A tryptophan, the only one in the site, lies in a loop beside the strands and helices that make up much of this binding surface. The target is a VRR-NUC domain-containing protein from Bacillota, possibly a single domain of it.

Target sequence: MAARSKKPKAATPKESEIRAQVKEFLQWQGWFVFYHLQGLGSYPGLPDMQAVKDGRTIYIEIKRPGGRQSPKQKKFQQDLEVAGGIYILARNIDILKSLI

Starting binder, an 85-residue minibinder: QEYDEDEAYEEAREVAEEKANDKLDAYRNGKGRGYSKSIYFAYIESRAVQVGYDYLGDEYPDIDEDLLEEVIKRIIKRIDELLAQ

In silico complex, binder last:
């Protein structure tokens, strides 16, 4: 009866883990998903990935709980939304379950 | 030192819900043409939750991560209820 020595385990998942879960979930739901590369020459504030299904595109930024966007990411989101695009900031897959 | 969960929730919920209502009104007035309801509603929830996180980060610095997660979970539930009307 000594199973109470378990350490607190609410470790925050890494962004890379959340990113992979989101990509896998959307792919399982039939979306065409690919990562954006960051680097010299990439558009400033480009989100982590893009997903396309039935001619519709959404842009997805991944953050761990409590993570904040950079100024460039906020600017990108603003510009995208003004142009009529869809930007989703996901901290886990739950926000995306309605896209089934 | 230690923040009150109910107070943090009510404050962040107010701004998150305001954002959700603004976007829902825009949707009902023709914004988001060309996107399914499910896509646009996911967008609305995402924006409202984003506002909640930003508010708590600004007004509740050093908030305990477990408390932050609980407050956000309550906001998500409230936004889901709003969108189900």
């Amino acid at each position: 009866m000594a199973a109470r020595s378990k350490k607190p385990k609410a470790a925050t998942p890494k962004e890379s883990e959340i990113r992979a879960q989101v990509k896998e979930f959307l792919q399982w739901q039939g979306w065409f998903v690919f990562y954006h590369l960051q680097g010299l020459g990439s558009y400033p504030g480009l989100p982590d990935m893009q997903a396309v299904k039935d001619g519709r595109t959404i842009y997805i930024e991944i953050k761990r709980p409590g993570g904040r966007q950079s100024p460039k990411q906020k600017k990108f989101q603003q510009d995208l939304e003004v142009a009529g695009g869809i930007y989703i900031l996901a901290r886990n897959i739950d926000i995306l379950k309605s896209l089934i | 030192q230690e923040y009150d969960e109910d107070e943090a929730y009510e404050e962040a919920r107010e701004v998150a819900e305001e954002k959700a209502n603004d976007k829902l009104d825009a949707y009902r007035n023709g914004k988001g043409r060309g996107y399914s309801k499910s896509i646009y509603f996911a967008y609305i929830e995402s924006r409202a939750v984003q506002v909640g996180y930003d508010y708590l980060g600004d007004e509740y610095p050093d908030i305990d991560e477990d408390l932050l997660e609980e407050v956000i979970k309550r906001i998500i539930k409230r936004i889901d209820e709003l969108l189900a009307q």

Every structure and effect described here comes from computer prediction, not measurement. All substitutions are in the binder, and each step is made on the best design so far and compared with it.

## Step 1: Glu45Asn

Imagine a binder that differs only by Glu45Asn. How would its affinity compare?

Result: Lower predicted affinity. Both side chains rest against target Ile95 from the binder's second helix, so the contacts don't explain the drop. Asparagine's poor fit to helices may contribute.

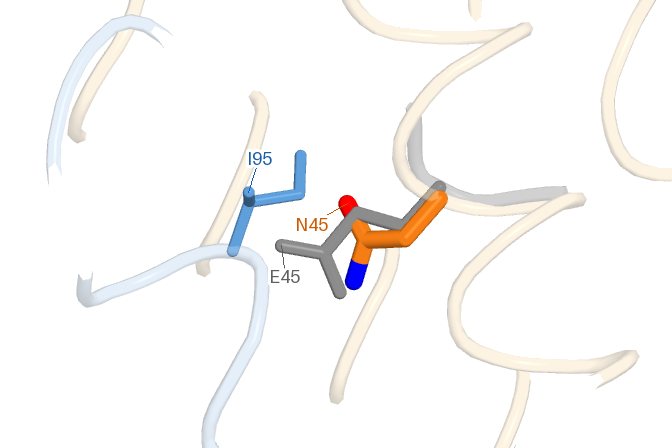
Glu45Asn beside target Ile95, with the old side chain gray, the new one orange and target residues blue. Dashes in these pictures mark polar contacts in a single prediction; only those that persist from model to model count as bonds in the text.

## Step 2: Ser46Leu + Glu69Tyr

Tighter or looser binding after Ser46Leu + Glu69Tyr?

Result: Much looser, by prediction, and the binder cannot be placed reliably. Ser46 sits against target Ile88 and Ile95 and hydrogen-bonds to the Leu89 backbone, while Glu69, in the third helix, only grazes target Pro65. Leucine may be too bulky here, but either substitution could be responsible.

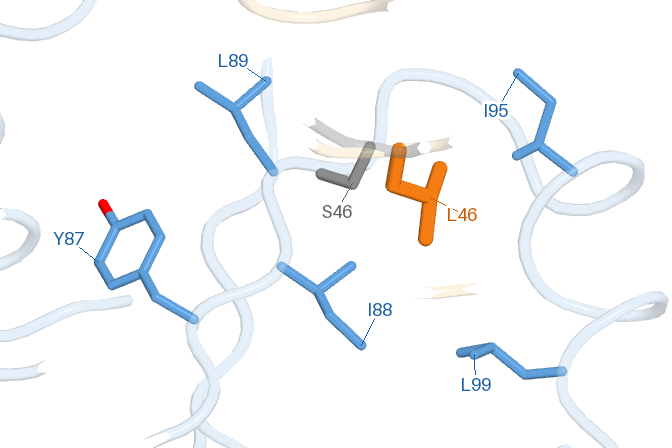
Ser46Leu among target Ile88, Leu89 and Ile95.

## Step 3: Ile39Arg

Is Ile39Arg something I'd regret ordering?

Result: Probably; predicted binding gets far worse, with no dependable bound arrangement. Ile39, in the second helix, nestles among target Trp31, Arg56, Ile86 and Leu99. A long, positive side chain likely suits neither this largely hydrophobic patch nor the arginine already there.

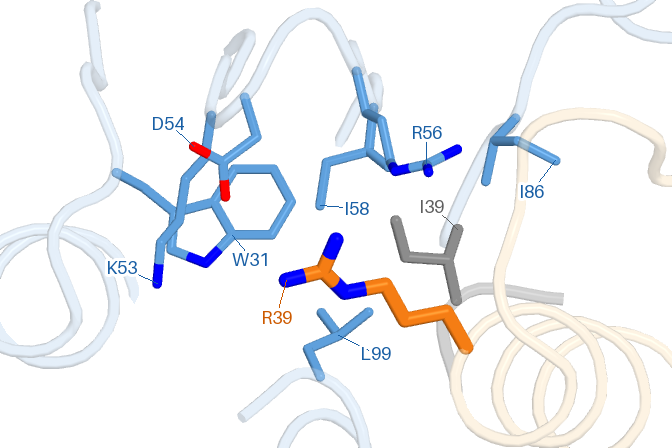
Ile39Arg with target Trp31, Arg56, Ile86 and Leu99.

## Step 4: Glu65Tyr

Does Glu65Tyr help or hurt?

Result: It hurts predicted binding. From the third helix, Glu65 brushes target Thr12, Arg64 and Pro65. Tyrosine leans on Pro65, but that apparently fails to make up for removing a negative charge near Arg64.

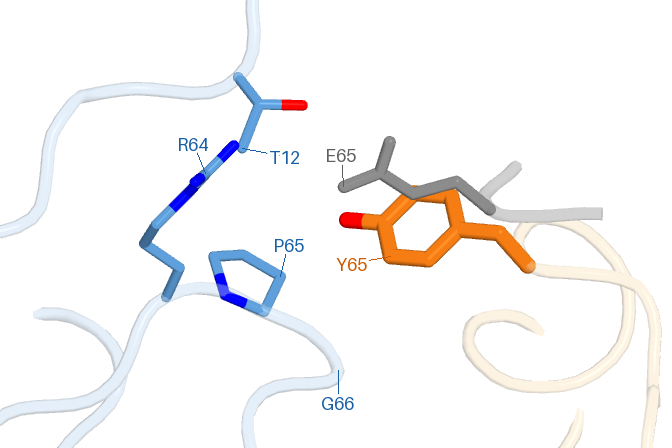
Glu65Tyr near target Thr12, Arg64 and Pro65.

## Step 5: Asp54Gln

If the binder carried Asp54Gln, would its binding get stronger?

Result: No, it is expected to weaken. Asp54, in the second helix, lies just within reach of target Arg68, and glutamine makes only glancing contact with Arg68 and Lys74. Aspartate's charge may attract these basic residues even without a steady salt bridge.

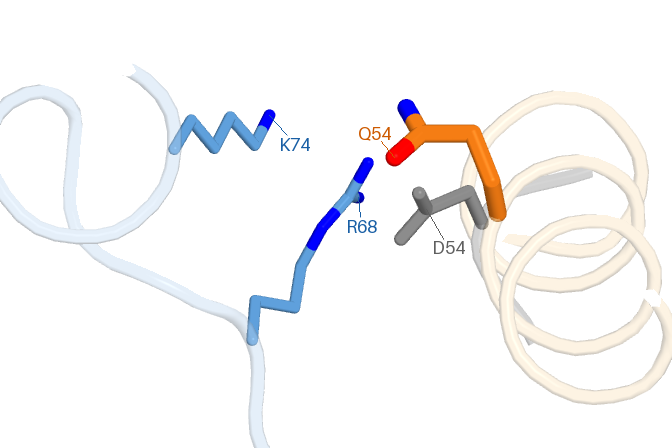
Asp54Gln near target Arg68 and Lys74.

## Step 6: Ser46Ala

Could Ser46Ala cost the binder some of its grip?

Result: No, the modelled grip tightens. Alanine gives up serine's hydrogen bond to the target's Leu89 backbone and its contact with Ile95, but stays against Ile88, while binder Val49 now meets Ile95. A small, nonpolar, helix-favoring residue seems to suit this close approach. Ser46Ala is carried forward.

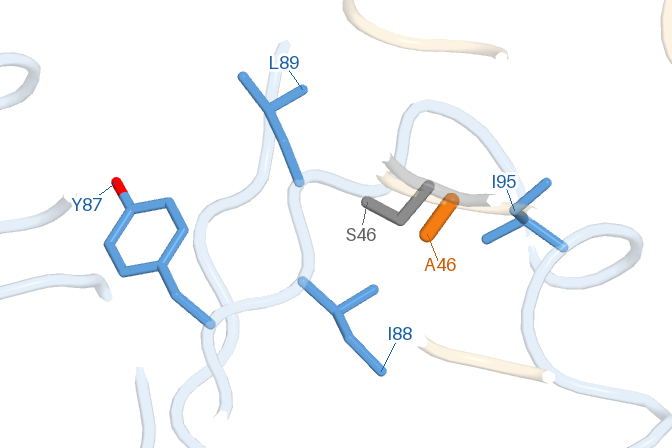
Ser46Ala with target Ile88, Leu89 and Ile95.

## Step 7: Asp54Asn

Suppose the only difference is Asp54Asn. How would affinity compare?

Result: Predicted affinity is lower. Asparagine has nearly aspartate's shape and skims target Arg68 just as lightly. Since both neutral amides do worse here, the negative charge is probably what matters.

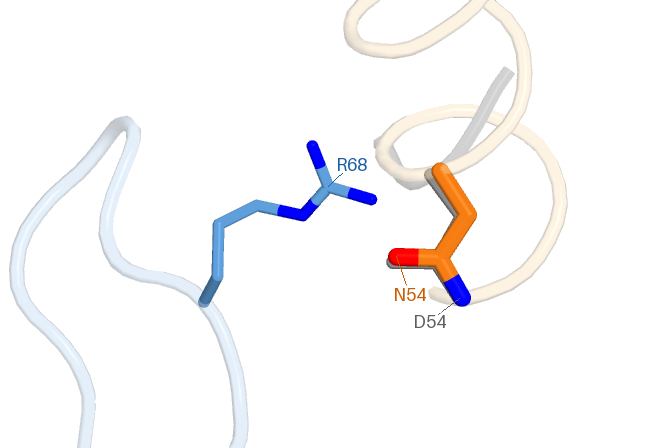
Asp54Asn beside target Arg68.

## Step 8: Glu5Met + Asp66Glu

Is binding tighter or looser after Glu5Met + Asp66Glu?

Result: Neither, really, in the prediction. Position 5, in the first helix, has no lasting target contact either way. In the third helix, Glu66 loses the contact Asp66 makes with target Lys9, while binder Glu65 trades a hydrogen bond to target Thr12 for a salt bridge with Arg64. These shifts may cancel, and neither substitution is kept.

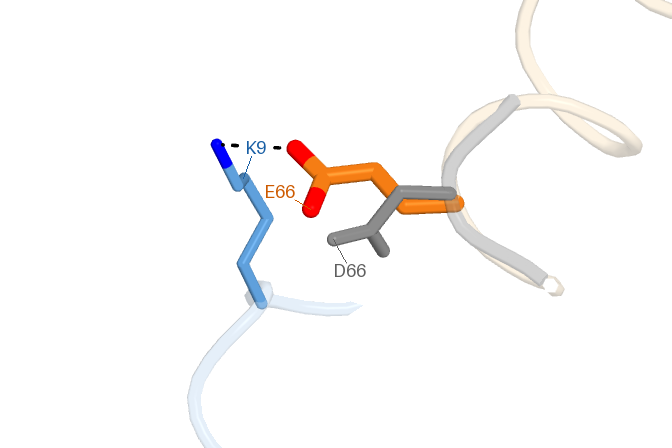
Asp66Glu near target Lys9.

## Step 9: Tyr43Phe + Arg47Met

Would I regret ordering Tyr43Phe + Arg47Met?

Result: Probably; computed binding is much worse. Both second-helix positions still touch target Glu81, and the ring stays against Ile86. However, Tyr43's hydrogen bond and Arg47's salt bridge to Glu81 disappear, as does binder Glu65's bond to target Thr12. Leaving Glu81 without either polar partner is a likely cause, though the two substitutions cannot be separated.

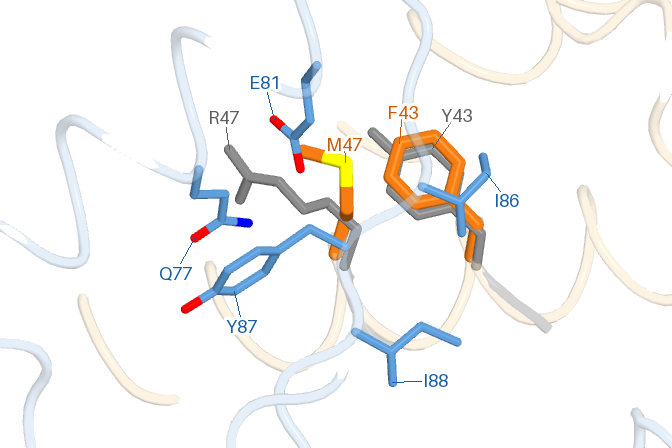
Tyr43Phe + Arg47Met with target Glu81 and Ile86.

## Step 10: Tyr53Asp

Does Tyr53Asp help or hurt?

Result: It hurts predicted binding badly, leaving the binder's position uncertain. Tyr53, in the second helix, lies against target Arg91. Aspartate offers a complementary charge, but presumably cannot replace the broad surface of the ring.

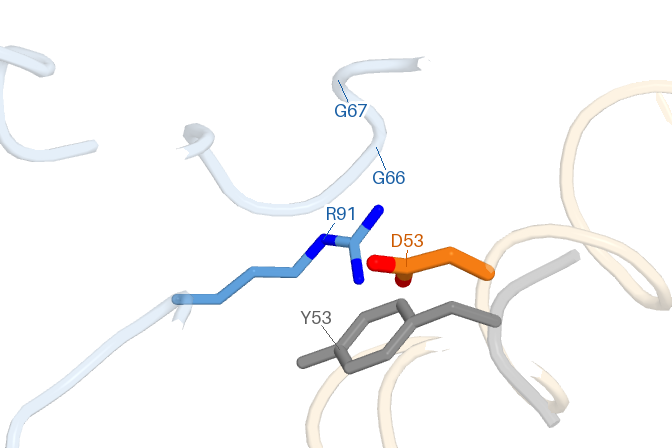
Tyr53Asp, laid onto the earlier design's pose, with target Gly66, Gly67 and Arg91.

## Step 11: Gln50His + Glu65Val

With Gln50His + Glu65Val, would binding get stronger?

Result: No, it is predicted to weaken sharply, and no trustworthy complex emerges. Gln50, in the second helix, hydrogen-bonds to target Gln69 and Gln77 and touches Leu89, while Glu65 hydrogen-bonds to target Thr12. Histidine may not reproduce glutamine's bonds, and valine's side chain can make none, so either could be at fault.

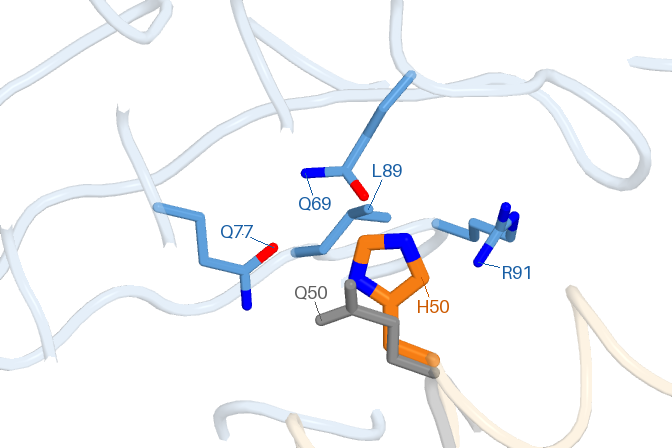
Gln50His, laid onto the earlier design's pose, with target Gln69, Gln77 and Leu89.

## Step 12: Ser36Pro

Could Ser36Pro loosen the binder's hold?

Result: No, the predicted hold tightens. Ser36, in the loop before the second helix, has no consistent target contact, whereas proline settles against target Arg56. Binder Tyr35 loses a hydrogen bond to the target's Thr57 backbone, but the added contact, and perhaps a stiffer loop, seem to outweigh that. Ser36Pro is carried forward.

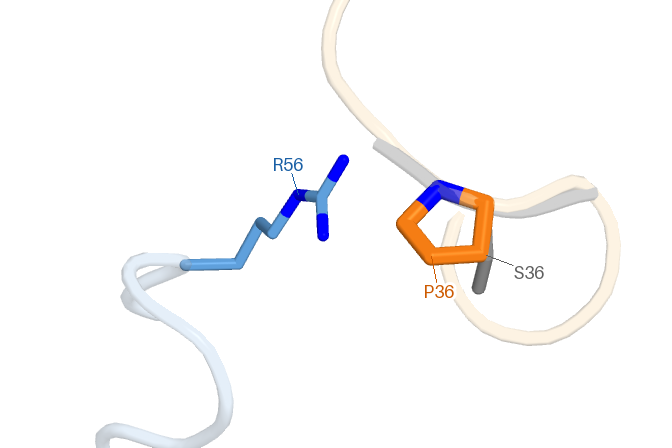
Ser36Pro beside target Arg56.

## Step 13: Glu45Ala + Arg47Lys

Picture a version with Glu45Ala + Arg47Lys. How would its affinity compare?

Result: Higher predicted affinity. Ala45 stays against target Ile95, and Lys47 keeps the salt bridge with target Glu81 while also lying against it. Binder Ser38 gains a backbone hydrogen bond to target Ser98, and Ile39 gains contact with target Arg56 and Ile86.

In exchange, binder Tyr40 leaves target Ile86, Tyr53 loses a contact with Pro65, and Tyr43 loses its hydrogen bond to Glu81, which suggests that bond is dispensable. Alanine favors helices, unlike the asparagine of step 1, but neither substitution can be credited alone. Both are carried forward.

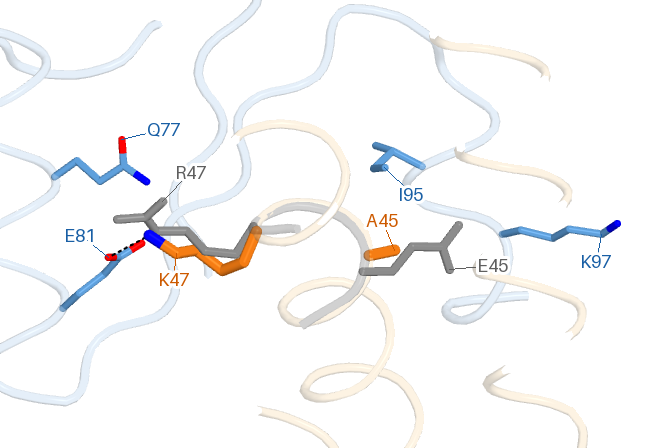
Glu45Ala + Arg47Lys with target Ile95 and Glu81.

## Step 14: Ser38Asn

Tighter or looser after Ser38Asn?

Result: Looser, as modelled. Near the start of the second helix, asparagine preserves the backbone hydrogen bond to target Ser98 but loses serine's contact with Leu99. Binder Tyr40 regains target Ile86, yet the smaller serine appears to fit better overall.

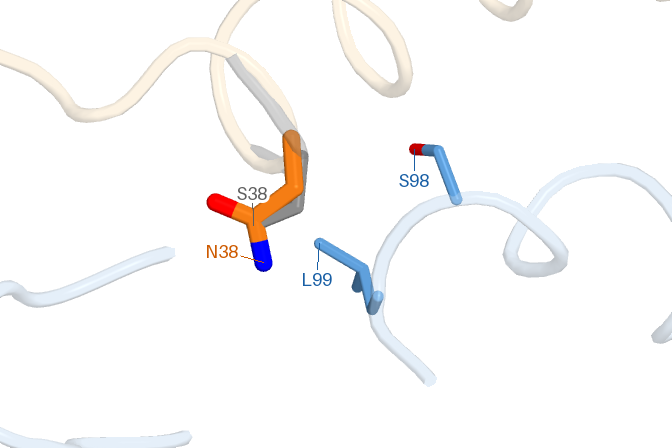
Ser38Asn with target Ser98 and Leu99.

## Step 15: Tyr43Ser

Is Tyr43Ser an order I'd regret?

Result: Probably; predicted binding falls a long way. Tyrosine spans target Glu81 and Ile86, while serine touches only Ile86. Binder Lys47 also stops lying against Glu81, and a new contact between binder Asp80 and target Lys97 does not compensate. The ring probably fills space that serine leaves open.

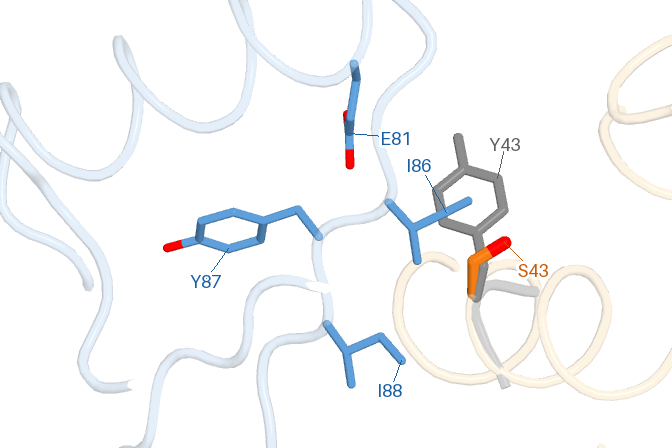
Tyr43Ser with target Glu81 and Ile86.

## Step 16: Gln50Asn

Does Gln50Asn help or hurt?

Result: It hurts computed binding. The shorter amide keeps the hydrogen bond to target Gln69 but exchanges Gln77 for Arg91. Binder Asp54 and Asp58 gain salt bridges with target Arg68, while binder Tyr53 and Glu65 lose hydrogen bonds to the backbone of target Pro65 and Gly66, respectively, and binder Ile76 leaves target Asn92. Glutamine's reach seems to keep this region better aligned.

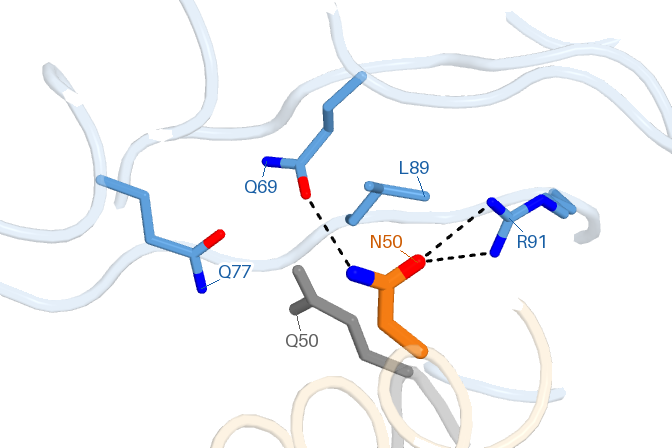
Gln50Asn with target Gln69, Gln77 and Arg91.

## What this target wants

The best design overall comes from step 13 and carries Ser36Pro + Glu45Ala + Ser46Ala + Arg47Lys. It is predicted to bind far better than the start, with a confidently modelled interface.

Final sequence: QEYDEDEAYEEAREVAEEKANDKLDAYRNGKGRGYPKSIYFAYIAAKAVQVGYDYLGDEYPDIDEDLLEEVIKRIIKRIDELLAQ

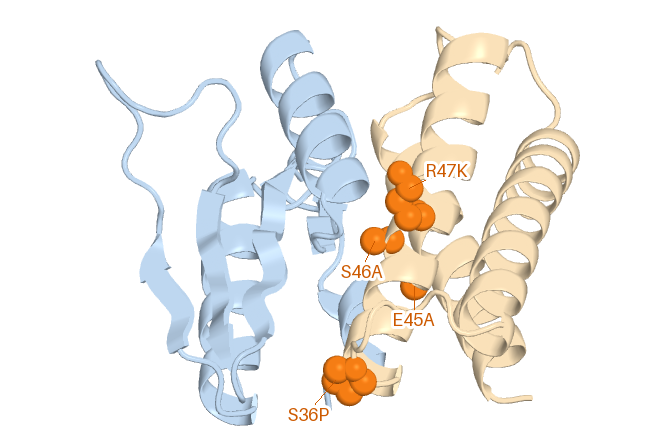
The whole final complex, with the target pale blue, the binder pale orange and side chains that differ from the start as orange spheres.

The binder's second helix carries most of the interface. The predictions favor hydrophobic Ile39 against target Trp31, Arg56 and Ile86, with Pro36 also meeting Arg56. They favor small side chains where the helix passes the target's nonpolar residues: Ser38 by Leu99, Ala46 by Ile88 and, less certainly, Ala45 by Ile95.

They also favor aromatic rings at binder positions 43 and 53, a positive charge at 47 for target Glu81, and glutamine at 50 to bridge target Gln69 and Gln77. Acidic residues at 54 and 65 appear to complement target Arg68 and Arg64.

The predictions argue against arginine at binder position 39, asparagine at 38, 45 or 50, small replacements for Tyr43 or Tyr53, and neutral residues at 54 or 65. Bulk at 46 and loss of the charge at 47 also look risky, though each is tested only alongside another substitution.